# Single substitutions in a nanobody against a colicin D immunity domain protein

The target was a bacterial colicin D immunity protein domain-containing protein.

Target sequence: MTKREQLYYLLEAFKRGEYDIPTFCEAYQDVFYPDIPYDELTHSELAVFDALGEVVARFSPHEDDFKACPGFYRTAKEIEAAIQKASSDLSKQS

Starting nanobody (VHH), numbered sequentially along the chain: DVQLQESGGGLVQAGGSLRLSCAASGSTLSDYYVGWWRQAPGKEREFVARIYGIARPRLADSVKGRFTISIDSAENTLALQMNRLKPEDTAVYYCFAGRGGRYWGQGTQVTVSS

Folding the sequences together gives this model.
């Protein structure tokens, strides 16, 4: 599977309930970093996947992380919202 | 634009330690997804360790307990402390930073002799 195919697969698999938030975050980062074949993704697709990557990389399930570094980490709810936004943005690309 | 420069590689005996450093210019590393990847001759490049800002780091299973990754915000450097080195750790080690673009260093050679 190409990197592009793997990224779309992860979004769909999450939508089907096949991944919990922590597992999605790790899998997404493993696929998206570090090799981005720029010729496989459009500029618009890359922007969406980059934005999702920044949110996913900040995910923490640990309450003490949020206390130690206010405003840095992202909750499971925020990850879920970011996945929905990414899926929506990608479906609108023409 | 981010520019990355690795240092600290070299020849070391098995069981020894090395500390790799990656100096960044043009950006603040704590705002980036950063890490170390390595490539041995005839093999594909493989993940070693990554960290995003002050988040908890992640390490590859093959190096857990032996390697530590950290960012020095004051010096704007990424470090990889490598302990209990094995011959299979022999590779070129690359510093990586990603946010919108993808930035790689030129690599530093680590050679572990038996």
């Amino acid at each position: 599977m190409t990197k592009r195919e793997q990224l779309y697969y992860l979004l769909e698999a999450f939508k089907r309930g096949e991944y919990d938030i922590p597992t999605f975050c790790e899998a997404y980062q493993d696929v998206f970093y570090p090799d981005i074949p720029y010729d496989e993704l459009t500029h618009s697709e890359l922007a969406v996947f980059d934005a999702l990557g920044e949110v996913v990389a900040r995910f923490s399930p640990h309450e003490d992380d949020f206390k130690a570094c206010p405003g840095f980490y992202r909750t499971a709810k925020e990850i879920e919202a970011a996945i929905q936004k990414a899926s929506s943005d990608l479906s609108k690309q023409s | 634009d981010v520019q990355l420069q690795e240092s600290g590689g070299g020849l070391v005996q098995a069981g020894g330690s090395l500390r790799l450093s990656c100096a960044a210019s043009g950006s603040t590393l704590s705002d980036y997804y950063v890490g170390w990847w390595r490539q041995a001759p005839g093999k594909e490049r493989e993940f070693v360790a990554r960290i995003y800002g002050i988040a908890r780091p992640r390490l590859a299973d093959s190096v857990k307990g032996r390697f530590t990754i950290s960012i020095d915000s004051a010096e704007n450097t990424l470090a990889l402390q490598m302990n209990r080195l094995k011959p299979e750790d022999t590779a070129v080690y690359y510093c990586f930073a990603g946010r919108g673009g993808r930035y790689w260093g030129q690599g530093t050679q680590v050679t572990v002799s038996s």

All complexes were modeled, and the binding outcomes are predictions drawn from those models rather than measurements.

(1) With Y33I, predicted binding went up relative to the starting design. In CDR1, binder Tyr33 had rested against target Gln29 and Tyr33, and the smaller isoleucine kept only the contact with the target tyrosine. Elsewhere, binder Tyr52 gained packing and a hydrogen bond with target Glu54, binder Arg56 settled against target Asp65, and binder Arg102 lost its salt bridge to target Asp50. The benefit may therefore have come indirectly, from better seating of CDR2. This variant became the template, the best design so far and the basis for further substitutions.

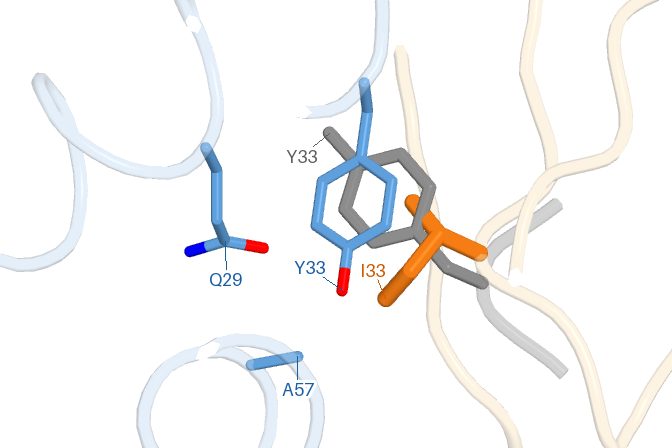
Y33I beside target Gln29, Tyr33 and Ala57, with the old side chain in gray, the new one in orange and target residues in blue. In every panel, a dashed line is a polar contact in that particular model; a bond that most other predictions lack is treated as absent in the text.

(2) The A55R variant was predicted to bind much less strongly than the template. Binder Ala55, in CDR2, had nestled against target Phe72 and Tyr73. With arginine there, the nanobody could not be placed reliably, so no new contacts could be assigned. A long, charged side chain probably did not fit where a methyl group had met these aromatic residues.

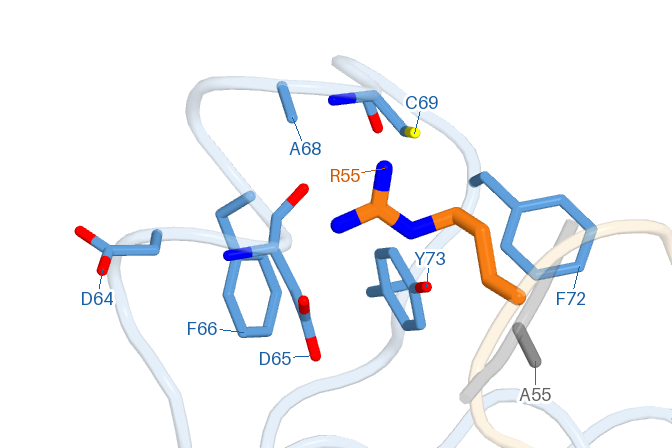
A55R laid onto the template's pose, near target Asp65, Cys69, Phe72 and Tyr73.

(3) The I54L substitution was neutral for modeled binding and was not kept. At this CDR2 position, leucine reproduced isoleucine's packing against target Cys69 and Phe72 and its backbone hydrogen bond to target Tyr73. The patch appeared indifferent to where the side chain branched.

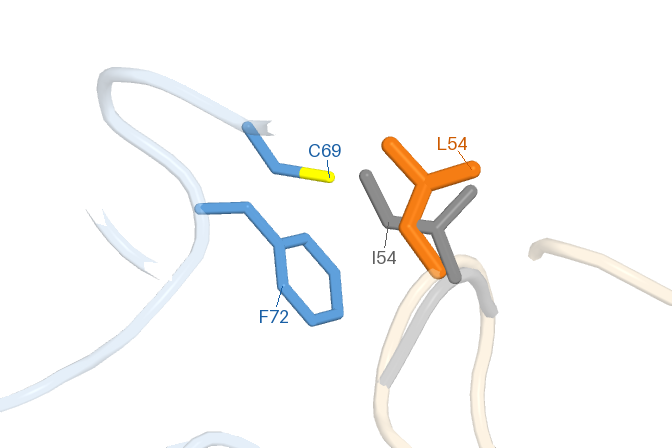
I54L with target Cys69 and Phe72.

(4) Checked in silico, G100R looked no better or worse than the template, which was retained. Binder Gly100, in CDR3, had made a backbone hydrogen bond to target Tyr38. Arginine made one to target Asp50 instead and lay against target Ala47 and Asp50, without forming a salt bridge. Binder Tyr52 meanwhile lost its hold on target Glu54, so gains and losses may have canceled.

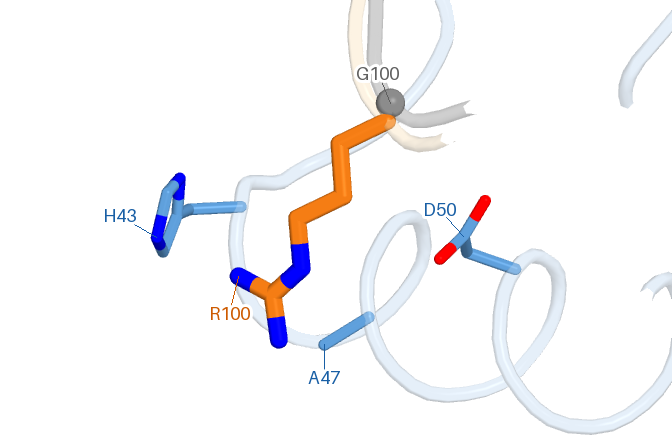
G100R with target His43, Ala47 and Asp50.

(5) With I54E, predicted binding stayed level, and the template kept Ile54. Despite its charge, glutamate preserved the contacts with target Cys69 and Phe72 and the backbone hydrogen bond to target Tyr73. Its methylene groups plausibly supplied enough nonpolar surface while the carboxylate remained solvated.

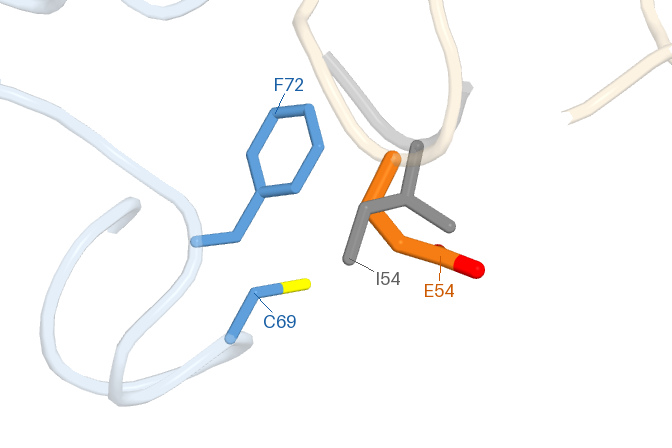
I54E with target Cys69 and Phe72.

(6) In the models, the A55D variant seemed to bind far less strongly than the template. Binder Ala55 had contacted target Phe72 and Tyr73, whereas the aspartate variant had no dependable binding orientation. Added bulk and the cost of burying a carboxylate beside aromatic rings were both plausible causes.

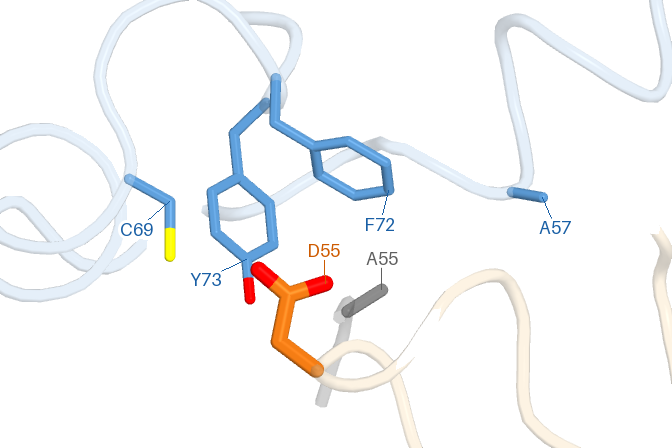
A55D laid onto the template's pose, near target Ala57, Cys69, Phe72 and Tyr73.

(7) The R99N substitution made little difference to computed binding and was not adopted. In this template, Arg99 of CDR3 only grazed target Asp50 and Glu54, and asparagine made marginal contact with Asp50 alone. The arginine apparently contributed little in this setting that a shorter polar residue could not supply.

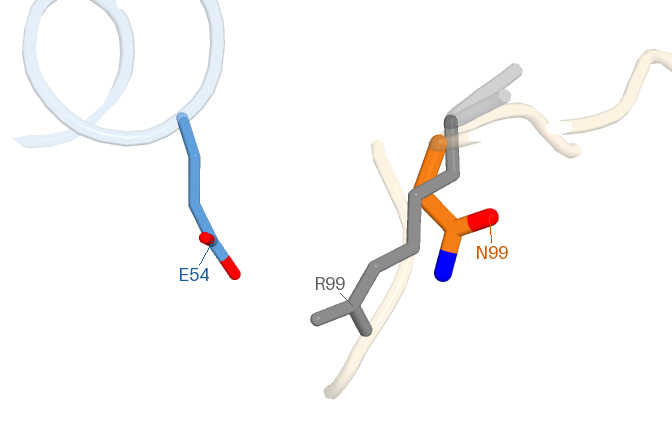
R99N with target Glu54.

(8) Evaluated computationally, G100L looked like a large improvement. Leucine kept the backbone hydrogen bond that glycine had made to target Tyr38, added one to target Asp50, and packed against target Leu46 and Asp50. The neighboring binder Arg99 also gained a salt bridge to target Asp50 and contact with target Glu54. Unlike arginine at position 100, leucine engaged Asp50 without giving up Tyr38, which probably anchored CDR3 more firmly. Y33I/G100L became the template.

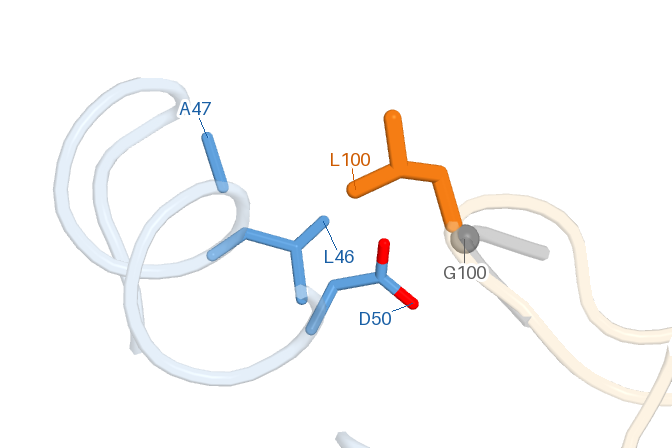
G100L with target Leu46, Ala47 and Asp50.

(9) With L100V, predicted binding rose. Valine retained the backbone hydrogen bonds to target Tyr38 and Asp50 and the packing against Asp50, but no longer reached target Leu46. Binder Trp104 also lost a hydrogen bond to target Asp35. These contacts did not explain the gain, although a β-branched residue might have restrained the loop in a suitable shape. Y33I/G100V, named relative to the starting sequence, became the template.

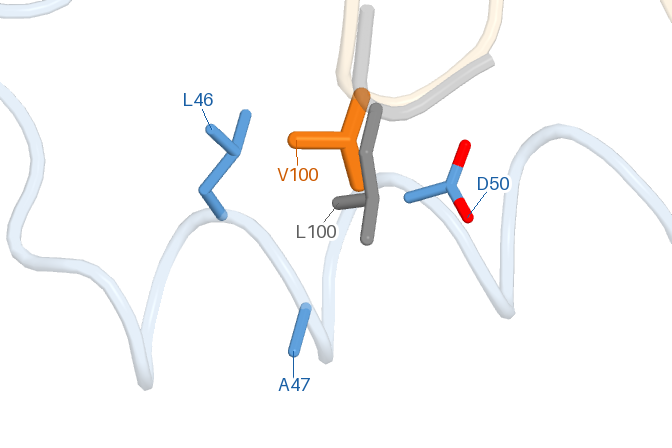
L100V with target Leu46, Ala47 and Asp50.

(10) The I54L variant, now made in the Val100 background, was expected to bind about as strongly as the template. Leucine again matched isoleucine's contacts with target Cys69, Phe72 and Tyr73. The adjacent binder Ala55 lost contact with target Tyr73 at no evident cost, and the template kept Ile54.

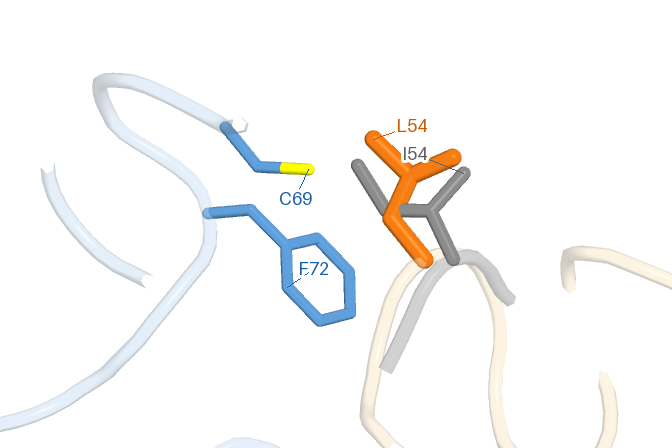
I54L with target Cys69 and Phe72.

(11) The R50Y substitution severely hurt predicted binding. Binder Arg50, in CDR2, had formed salt bridges with target Glu26 and Asp30, and had both packed against and hydrogen-bonded to target Gln29. The tyrosine variant gave no trustworthy model of the complex. A neutral aromatic ring presumably could not replace a guanidinium group facing this acidic helix.

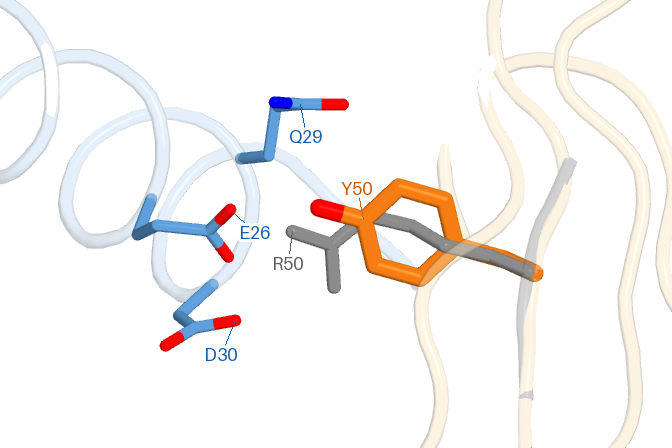
R50Y laid onto the template's pose, near target Glu26, Gln29 and Asp30.

(12) Tested in silico, R50N looked like a major step down. Its position on the target was uncertain, leaving no reliable contacts to compare with those of binder Arg50. Asparagine can form hydrogen bonds but lacks the charge and length to bridge target Glu26 and Asp30. Together with R50Y, this suggested that polarity alone was insufficient here.

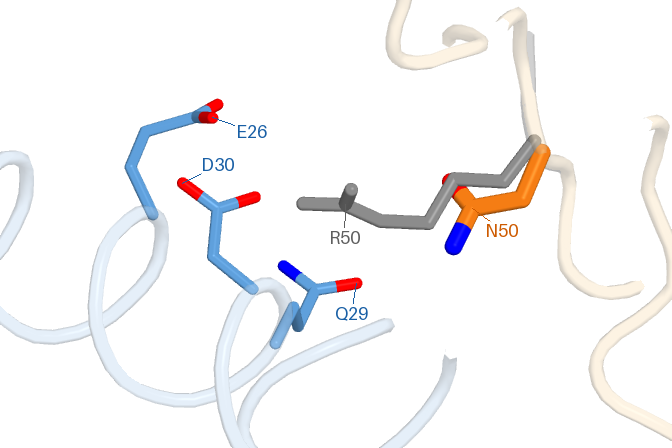
R50N with target Glu26, Gln29 and Asp30.

(13) With I54G, computed binding fell sharply. The backbone hydrogen bond to target Tyr73 survived, but the packing against target Cys69 and Phe72 disappeared with the side chain. Since leucine and glutamate had both been tolerated, the position seemed to need a side chain that covered this patch, more than any particular chemistry. Glycine may also have loosened CDR2.

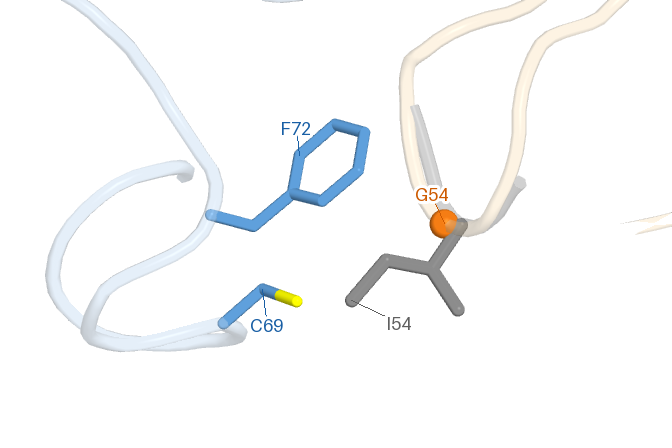
I54G with target Cys69 and Phe72.

(14) The R102W variant was predicted to bind much more weakly than the template. Binder Arg102, in CDR3, had hydrogen-bonded to the backbone of target Phe32 and Pro34 and lain along target Phe32, Tyr33 and Ile36, with a further backbone hydrogen bond to target Tyr38. With tryptophan, no convincing arrangement of the complex emerged. The rigid indole probably could not follow the same path or reproduce the guanidinium's hydrogen bonding.

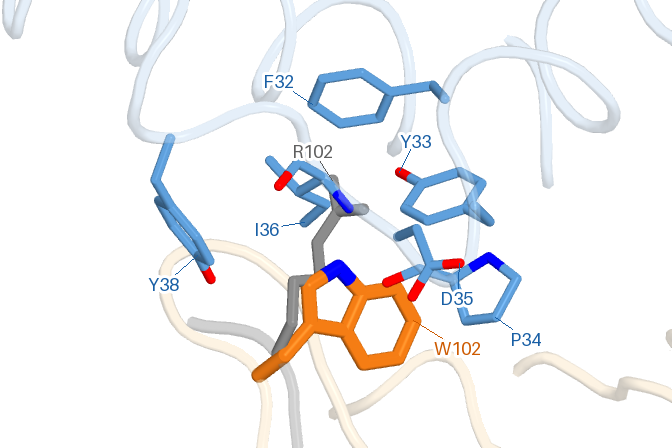
R102W with target Phe32 through Ile36 and Tyr38.

(15) The A55H substitution greatly weakened modeled binding. Histidine kept alanine's contact with target Tyr73 but left target Phe72, instead touching target Ser60 and hydrogen-bonding to the backbone of target Phe59. Binder Arg58 lost its packing against target Glu26, and the salt bridge of binder Arg99 moved from target Asp50 to Glu54. These scattered changes suggested that accommodating the ring shifted the nanobody, at a cost the new contacts did not repay.

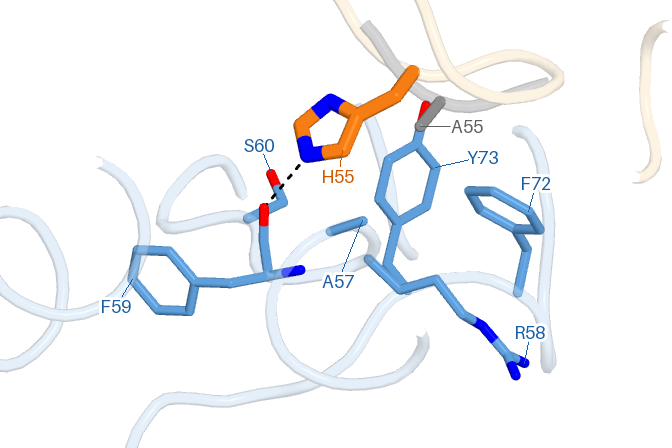
A55H with target Phe59, Ser60, Phe72 and Tyr73.

(16) Checked in silico, A55V looked far worse than the template. Valine still touched target Phe72 and Tyr73, but binder Arg56 lost its backbone hydrogen bond to Tyr73. Packing was also lost between binder Arg99 and target Glu54, and between binder Arg102 and target Phe32. Because even a modest nonpolar enlargement was penalized, limited space was the simplest explanation for all the results at position 55.

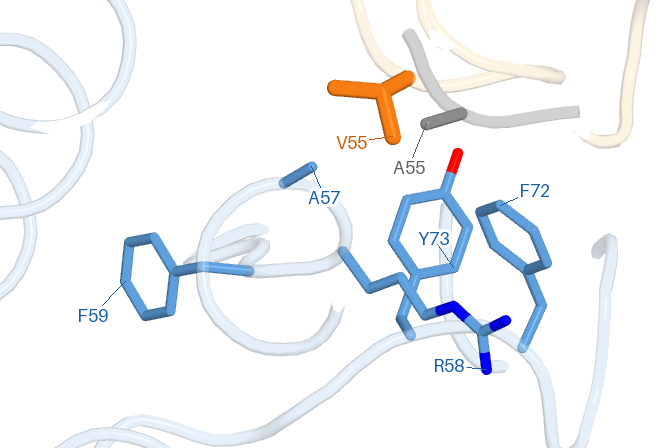
A55V with target Ala57, Arg58, Phe59, Phe72 and Tyr73.

(17) With R56T, predicted binding went down. Binder Arg56, in CDR2, had lain against target His62 and Asp65 and formed a salt bridge with the latter. Threonine kept only the backbone hydrogen bond to target Tyr73, and binder Ala55 lost contact with that tyrosine. Arginine's reach and charge thus appeared useful, although the penalty was smaller than for replacing binder Arg50.

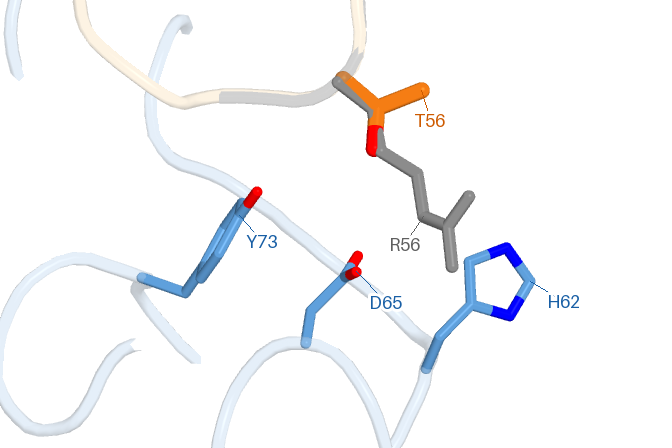
R56T with target His62, Asp65 and Tyr73.

(18) In the models, the R102Q variant appeared to bind far less strongly than the template. Glutamine touched target Asp35, Ile36 and Tyr38, hydrogen-bonded to the Ile36 backbone and kept the backbone bond to Tyr38, but gave up arginine's interactions with target Phe32, Tyr33 and Pro34. Binder Gly101 gained a backbone hydrogen bond to target Tyr38, while binder Ile33 and Ala55 lost contact with target Ala57 and Tyr73, respectively. As with R102W, arginine's particular fit against the target backbone seemed hard to replace.

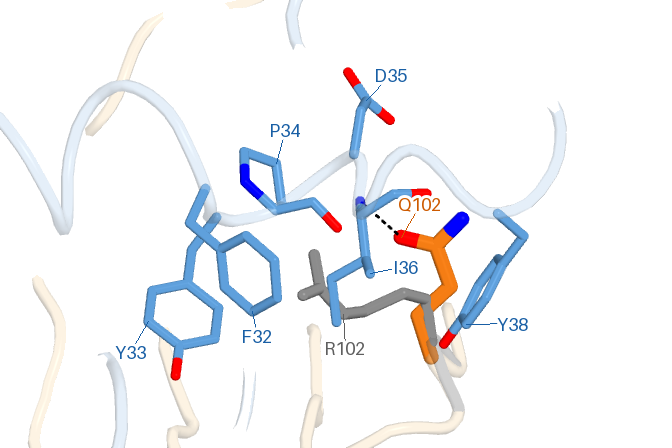
R102Q with target Phe32 through Ile36 and Tyr38.

(19) The R99L substitution strongly impaired predicted binding. Leucine still contacted target Glu54 but lost arginine's packing and salt bridge with target Asp50. Binder Tyr52 switched its hydrogen bond from target Glu54 to target Arg58, binder Arg45 lost its salt bridge to target Asp35, and binder Arg56 lost its backbone bond to target Tyr73. The contrast with the neutral R99N may reflect the closer engagement of Arg99 once position 100 had changed. However, both the template and the replacement differed, so a nonpolar residue might simply have suited this acidic surface less well than asparagine.

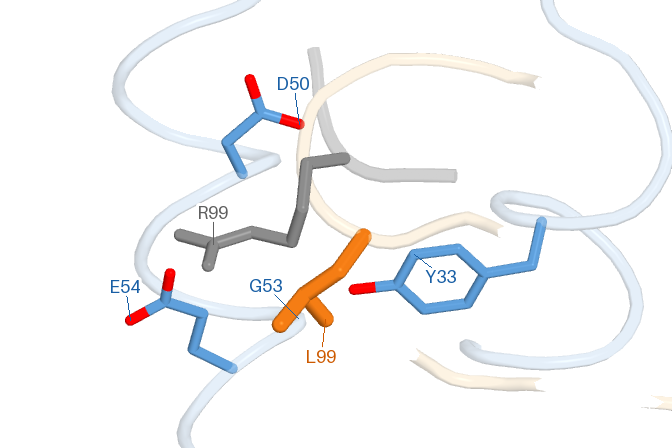
R99L with target Tyr33, Asp50, Gly53 and Glu54.

The best design overall was Y33I/G100V, obtained as variant 9. It was predicted to bind far more strongly than the starting nanobody, and its interface was modeled with confidence.

Final sequence: DVQLQESGGGLVQAGGSLRLSCAASGSTLSDYIVGWWRQAPGKEREFVARIYGIARPRLADSVKGRFTISIDSAENTLALQMNRLKPEDTAVYYCFAGRVGRYWGQGTQVTVSS

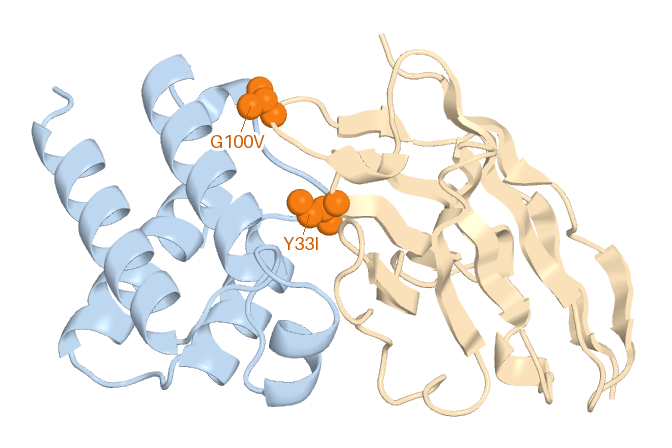
The whole final complex, with the target in pale blue, the binder in pale orange and the side chains changed by Y33I/G100V as orange spheres.

The predictions favor a binder that meets this target's acidic residues with arginines. Binder Arg50 paired with target Glu26 and Asp30, binder Arg56 with target Asp65, and binder Arg99, in the final background, with target Asp50. Binder Arg102 served differently, hydrogen-bonding to the target backbone at Phe32 and Pro34. Other modeled contacts were not tested by substitution: binder Arg58 with target Glu26 and Asp30, binder Arg45 with target Asp35, binder Tyr52 with target Glu54, Ala57, Arg58 and Phe72, and binder Trp37, Phe96 and Trp104 around target Pro34.

At the binder's packing positions, the models favor isoleucine over tyrosine at 33, and an aliphatic residue at 100, valine ahead of leucine, with backbone hydrogen bonds to target Tyr38 and Asp50. Position 54 calls for enough side chain to cover target Cys69 and Phe72, which isoleucine, leucine and glutamate all supplied, whereas position 55 is best left as a small alanine against target Phe72 and Tyr73. The predictions argue against enlarging or charging binder position 55, placing glycine at 54, placing leucine at 99, or giving up the arginines at 50, 56 and 102.